User: The target is an HPt domain-containing protein from Alphaproteobacteria. Its site is a mostly helical surface with adjoining loops, and the binder is a nanobody.

Target sequence: MAPSSMARVSGRASPEAPIDLVQLATNTLGNRDLEVQVLHLFKSQSRMTLERLENETDPSVRADLVHTLKGSARAIGAARVATACECLEGDLKAAHNAPTTGLVAAVTEANGYICDLLEG

Starting nanobody: QVQLVESGGGVVQPGRSLRLSCAASGFTFSDDAMGWYRQAPGKQRELVASILSWGNLTNYADSVKGRFTISRDNSKNTMYLQMNSLKPEDTAVYYCATAVRSGSTGEIYWGQGTQVTVSS

Predicted complex (target, then binder):
């Protein structure tokens, strides 16, 4: 069967970028309206998750919150957020309460970049 | 390895309905966005509808909004497109699609397509 795929190259490769634009385009089938929707959703959900983490003391519930954010971060190509989530999740599952400062920093960076992409 | 098989196409009169099905295999159905493309004679293949597993987000081309509904059944590895109030301009080959990251690009895979013809 002849190949029916058409590769889409989105954005310039940048290993320092908070959002992997190729992964984002892949996960949204190159649809710009869906990309915008997903980026807005991540911004609102990540902020809500961080707020809940600040108010939650149960390590099991905190681990669930972090696990959910990790999935969201992977969906939009936010690798540093996903890595921060994975590290914190590991600490919480090992009964180590760990500071959220690294995760907050990664989310803040990602959301700042998203604002630049969406608003200019 | 990725296999997408469309079915449910046919010849119908304007105003009628059809439901397309897409059987998927060879990848993890629940992880990536899926969509329906269509290609009318002499025109470029266009994205008609998409559904993203994260957040269960859907998106539609303006020309089909309100008439078409995309859905998925993860237990059957099947995606559907319910097409109501069909018009002659909906005549096209309809392709089920998914995208996979391949190195520095995203590649879209689609099946062989199913013909939909709307004529009086």
């Amino acid at each position: 069967m002849a190949p029916s795929s058409m590769a889409r190259v989105s954005g310039r490769a940048s290993p320092e970028a908070p959002i992997d634009l190729v992964q984002l385009a892949t996960n949204t089938l190159g649809n710009r309206d869906l990309e915008v929707q997903v980026l807005h959703l991540f911004k609102s959900q990540s902020r809500m998750t961080l707020e809940r983490l600040e108010n939650e003391t149960d390590p099991s519930v905190r681990a669930d919150l972090v696990h959910t954010l990790k999935g969201s971060a992977r969906a939009i190509g936010a690798a540093r957020v996903a890595t921060a989530c994975e590290c914190l999740e590991g600490d919480l599952k090992a009964a180590h309460n760990a500071p959220t400062t690294g995760l907050v920093a990664a989310v803040t960076e990602a959301n700042g970049y998203i604002c630049d992409l969406l608003e200019g | 390895q990725v296999q997408l098989v469309e079915s449910g196409g046919g010849v119908v009169q304007p105003g009628r309905s059809l439901r397309l099905s897409c059987a998927a295999s060879g990848f993890t159905f629940s992880d990536d966005a899926m969509g329906w493309y269509r290609q009318a004679p002499g025109k470029q293949r266009e994205l008609v509808a998409s559904i993203l597993s994260w957040g269960n987000l859907t998106n539609y081309a303006d020309s089909v909004k309100g008439r078409f509904t995309i859905s998925r059944d993860n237990s059957k590895n099947t995606m559907y497109l319910q097409m109501n109030s069909l018009k002659p301009e909906d005549t096209a080959v309809y392709y089920c699609a998914t995208a996979v990251r391949s190195g520095s690009t995203g590649e879209i895979y689609w099946g062989q397509g199913t013909q939909v013809t709307v004529s009086s």

How do the two meet?

Reply: The structures and binding effects here all come from model predictions, so experiments might show something different. Numbering runs sequentially along each chain, with no antibody scheme.

In the binder's CDR2, W54 lies against target V38, L41, F42, S72 and A75 and hydrogen-bonds to S72, while binder L57 meets target L34, V38 and L41. In CDR3, R101 forms a salt bridge with target D20 and rests on V22 and Q23, and binder A99 sits on target T26. A33 of CDR1 touches target N27 and L29. The framework adds contacts, including a hydrogen bond from Y37 to the backbone of target L29.

User: What does G35R in the binder's CDR1 do in the first round?

Reply: It is predicted to weaken binding greatly. Binder G35 only grazes target L29, and the arginine variant cannot be placed reliably on the target. Glycine has no side chain, so a long, charged one may not fit here. The starting design remains the incumbent, meaning the best so far.

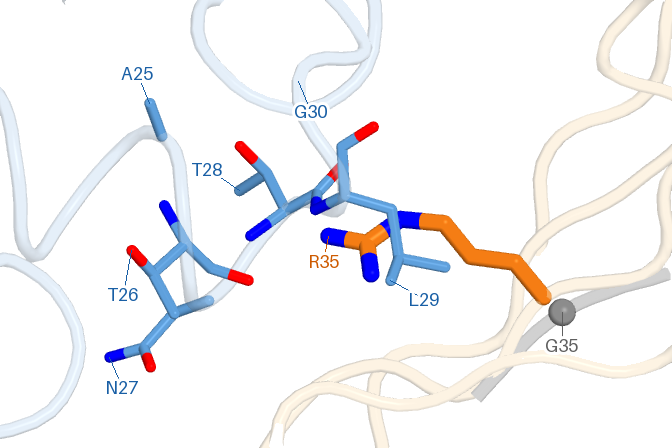
G35R is overlaid on the earlier pose near target T26, N27, T28 and L29, with the old side chain gray, the new one orange and target residues blue. Each close-up shows one of several predicted models, with close polar atoms joined by dashes; the text follows the consensus of the predictions, so the two can differ.

User: What about L52N, W54I and R101M together?

Reply: Predicted affinity decreases sharply, and the mutations are dropped. No dependable pose emerges, so only the old contacts offer clues. Binder L52 skims target N27, L34 and V38, giving it little to lose. Isoleucine cannot supply W54's broad ring or its hydrogen bond to target S72, and methionine lacks the charge to pair with target D20. Any of the three could contribute.

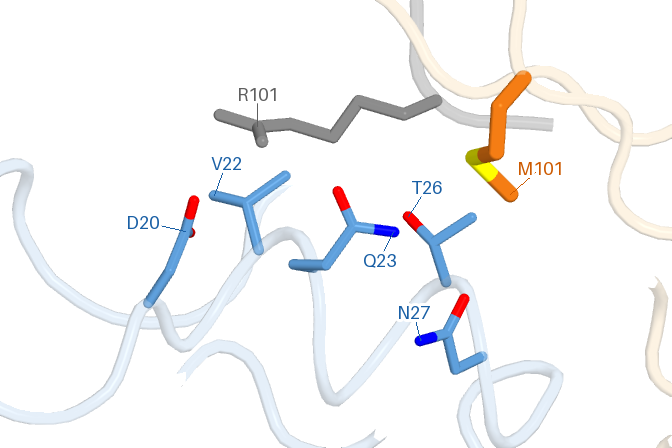
R101M is overlaid on the earlier pose beside target D20, V22 and Q23.

User: And R101S alone?

Reply: This mutation is expected to reduce affinity, so the incumbent stays. The variant's placement is uncertain, but serine is neutral and probably too short to cover target V22 and Q23. With nothing else changed, the result suggests that arginine's reach, its salt bridge to target D20, or both, matter.

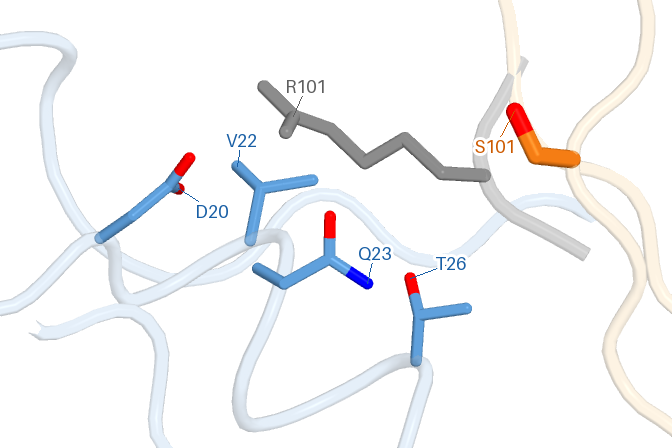
R101S is superimposed on the earlier pose with target D20, V22, Q23 and T26.

User: How does A33Y with R101N fare?

Reply: The pair is predicted to weaken binding severely and is discarded. Its binding geometry is unresolved. Binder A33 sits against target N27 and L29, where a tyrosine ring might be crowded, while asparagine at 101 gives up the charge facing target D20. Their shares of the loss cannot be separated.

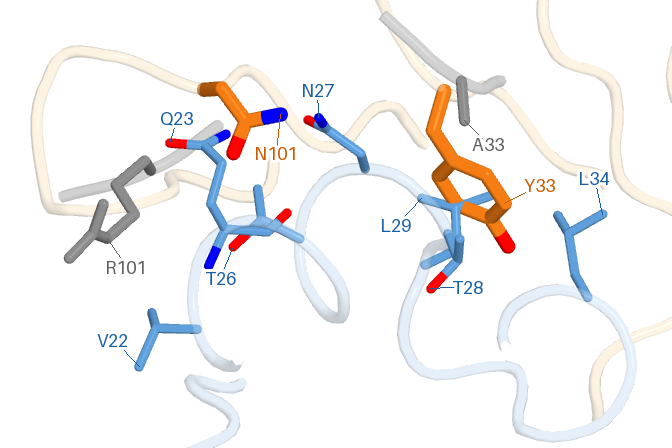
R101N and A33Y are laid onto the earlier pose near target V22, Q23, N27 and L29.

User: What happens with T105V and G106A in CDR3?

Reply: Predicted affinity increases, and this variant becomes the incumbent. Binder T105 and G106 make only glancing contacts around target R8, V22 and T26. Now V105 rests on target S10, while A106 lies against target A25 and T26 and shares a backbone hydrogen bond with V9. Binder A99 also picks up target L29. Alanine's methyl group may fill a small gap and steady the loop, though neither mutation is tested alone.

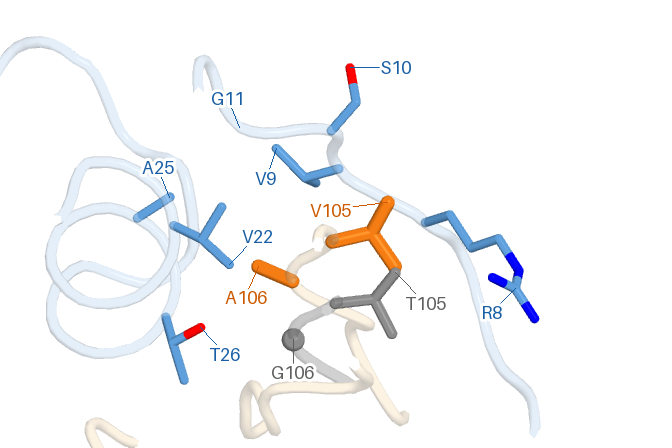
G106A and T105V appear with target V9, S10, A25 and T26.

User: What does I108M do?

Reply: It is expected to enhance affinity and is carried forward. Binder I108 touches target V9 and L29 and makes a backbone hydrogen bond with A7. M108 keeps only the L29 contact, but the pose shifts and binder W54 reaches target I76. The flexible, unbranched methionine may let the nanobody settle differently, since the local contacts alone do not explain the gain.

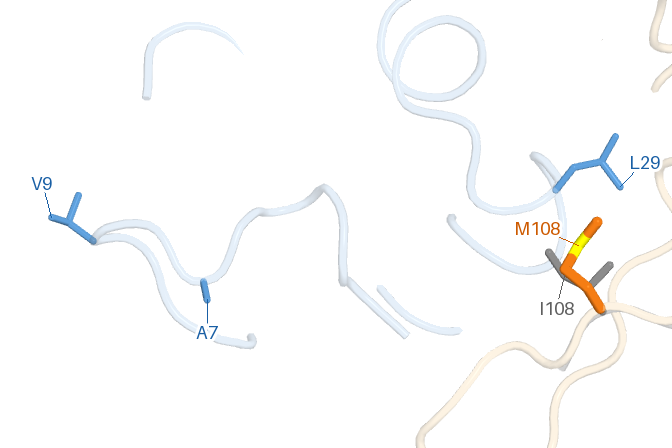
I108M is shown with target A7, V9 and L29.

User: How about G35H with R101H?

Reply: Predicted affinity decreases steeply, leaving the incumbent in place. In that incumbent, binder R101 pairs with target D20, leans on V22 and hydrogen-bonds to Q23. The variant has no trustworthy pose, but histidine, shorter and mostly neutral, seems unlikely to do all this. A ring at binder position 35 may also cause crowding near target L29.

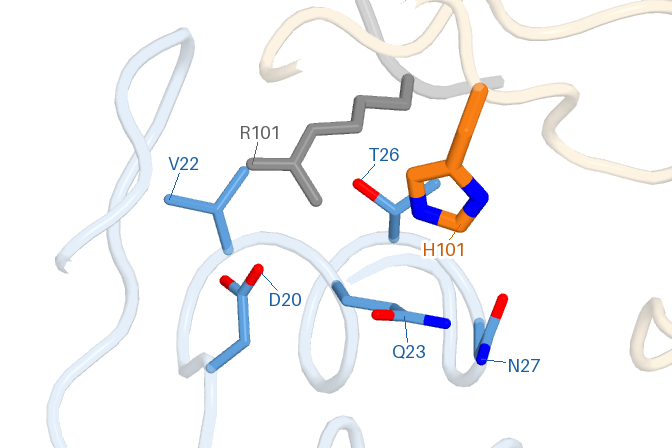
R101H is shown beside target D20, V22 and Q23.

User: And V100L?

Reply: Predicted affinity is essentially unchanged, and V100 stays. Either side chain merely brushes target T26, so leucine's extra carbon apparently finds nothing useful to cover.

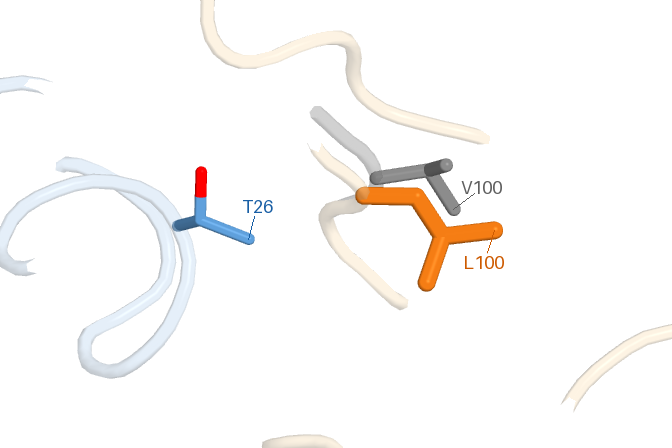
V100L appears next to target T26.

User: What comes of T98V with R101T?

Reply: Together they are expected to reduce affinity greatly, and neither is kept. Binder T98 has only a faint contact with target L29, and the variant cannot be positioned with confidence. Losing arginine's salt bridge is a plausible cause, in line with R101S, although removing the hydroxyl at 98 may add a cost.

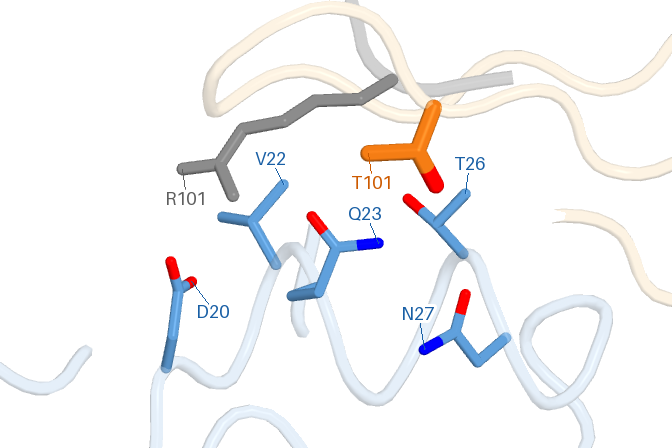
R101T is overlaid on the earlier pose near target D20, V22 and Q23.

User: What if R101N is paired with L52H?

Reply: This combination is predicted to weaken binding, so the incumbent holds. Where binder L52 only skims the surface, H52 hydrogen-bonds to the backbone of target N27 and presses on T28 and L34. Binder N101 retains a hydrogen bond to target Q23 and touches T26, but loses D20 and V22. The new contacts seem not to repay that loss, and the effect of L52H alone remains unknown.

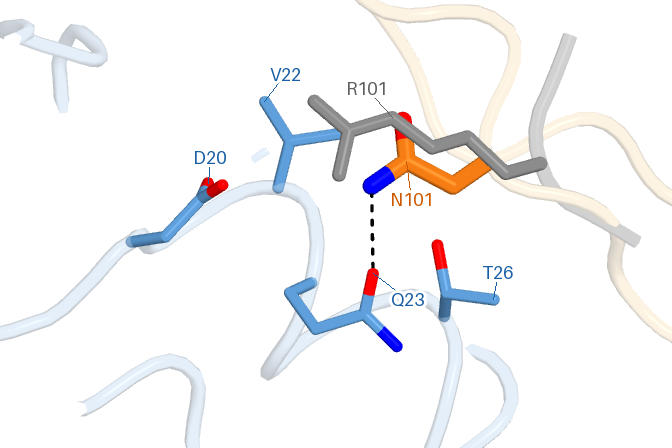
R101N is drawn with target D20, V22, Q23 and T26.

User: What does S53A do in CDR2?

Reply: It is predicted to leave binding about the same and is not adopted in this round. Neither serine nor alanine makes a consistent target contact here, which fits the result.

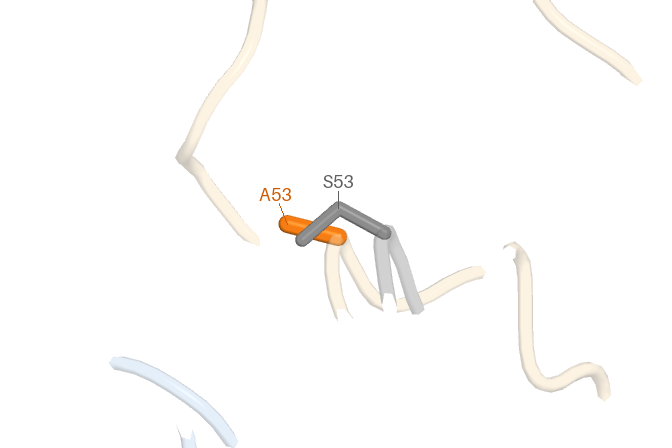
S53A is shown with no target residue close enough to draw.

User: And V105T with M108E?

Reply: Predicted affinity decreases by a wide margin, and both are rejected. Binder position 105 now just grazes target V22, whether valine or threonine. E108, however, loses methionine's contact with target L29 and finds no steady partner. Binder A99 also loses target T26 and L29, and binder A106 loses target A25, although binder L57 gains target V38. A carboxylate beside a hydrophobic leucine is the likelier cause, but the pair does not isolate it.

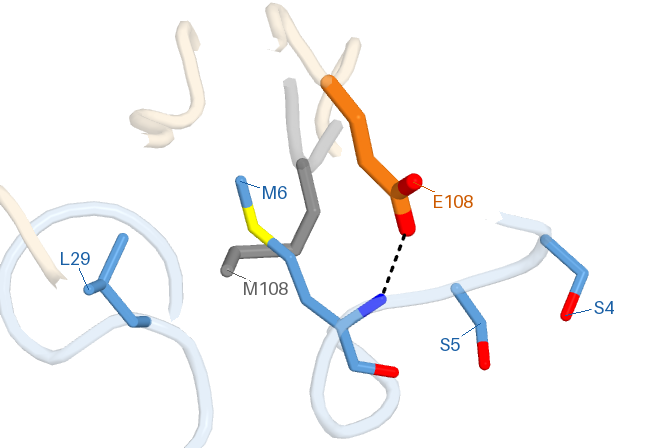
M108E appears with target S4, S5, M6 and L29.

User: How does L57Y fare?

Reply: Affinity is expected to stay about level, so L57 remains. In the incumbent, this leucine lightly touches target V38 and L41. Tyrosine lies against L41 and hydrogen-bonds to target Q37. That bond may bring little net benefit because both partners must give up bonds to water.

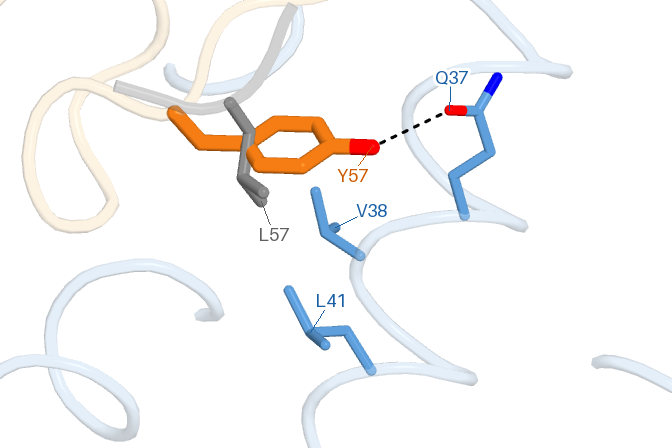
L57Y is shown with target Q37, V38 and L41.

User: What about S104K?

Reply: Predicted affinity hardly moves, and the incumbent is retained. Serine and lysine both just brush target V22, and the added charge gains no partner.

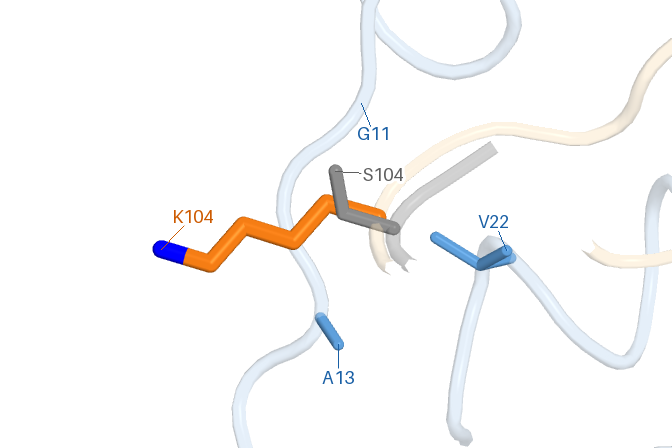
S104K is drawn near target G11, A13 and V22.

User: How does G35D with L52Y turn out?

Reply: The pair is expected to reduce affinity sharply, and the incumbent stands. Binder G35 lies just within reach of target L29, and binder L52 skims target N27, T28 and V38. Without a reliable pose, the new contacts are unknown. Aspartate carries the opposite charge to the arginine tried at 35, so lack of room may be the shared problem, though tyrosine at 52 could also contribute.

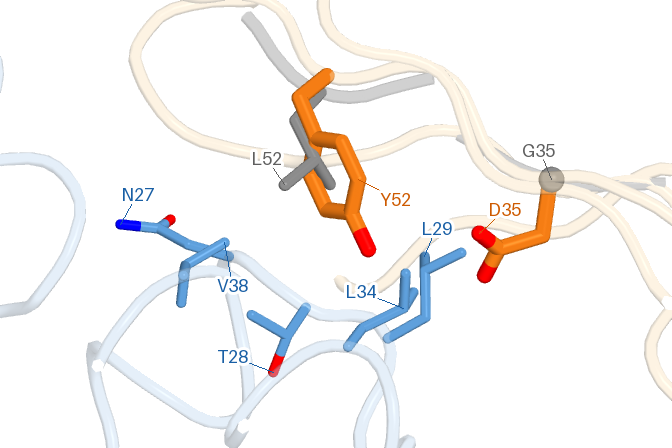
L52Y and G35D are overlaid on the earlier pose near target N27, T28, L29, L34 and V38.

User: What do D32N, S53A and S104Y do together?

Reply: They are predicted to strengthen binding, and all three join the incumbent. Binder positions 32 and 53 have no stable target contact before or after. Y104 extends serine's light touch on target V22 to V9, G11 and A13, while binder W54 loses target I76. The ring may loosely cover the target loop, or removing D32's charge may help, whereas S53A alone makes little difference. These faint contacts do not settle the cause.

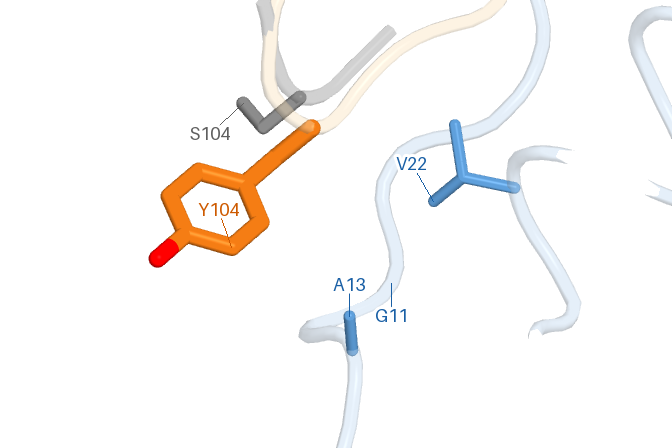
S104Y is shown with target G11, A13 and V22.

User: Which design is best overall?

Reply: It is this last incumbent, carrying D32N, S53A, S104Y, T105V, G106A and I108M. Its predicted affinity is far above the starting design's, and its interface is modelled with moderate confidence.

Final nanobody: QVQLVESGGGVVQPGRSLRLSCAASGFTFSDNAMGWYRQAPGKQRELVASILAWGNLTNYADSVKGRFTISRDNSKNTMYLQMNSLKPEDTAVYYCATAVRSGYVAEMYWGQGTQVTVSS

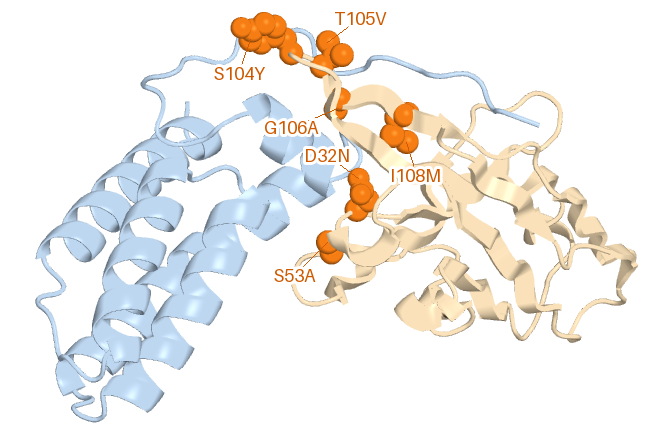
The final complex shows the target in pale blue and the binder in pale orange, with side chains that differ from the start as orange spheres.

User: What does this target want from a binder?

Reply: The predictions favor arginine at binder position 101, long and charged enough to engage target D20, V22 and Q23. Every variant replacing it fares worse, though only R101S isolates the position. Binder W54 provides a broad aromatic contact with target V38, L41, F42 and A75 and a hydrogen bond to S72, but is never changed alone.

Around target A25, T26 and L29, the predictions favor nonpolar side chains: small alanines at binder positions 33, 99 and 106, and methionine at 108. Binder V105 and Y104 lie by target V9, each arriving as part of a favorable combination. The single mutations tried at binder positions 53, 57 and 100 make little predicted difference.

The changes to avoid are losing R101 and putting bulk or charge at binder position 35, and probably also a large ring at 33 or an acid at 108, both facing target L29.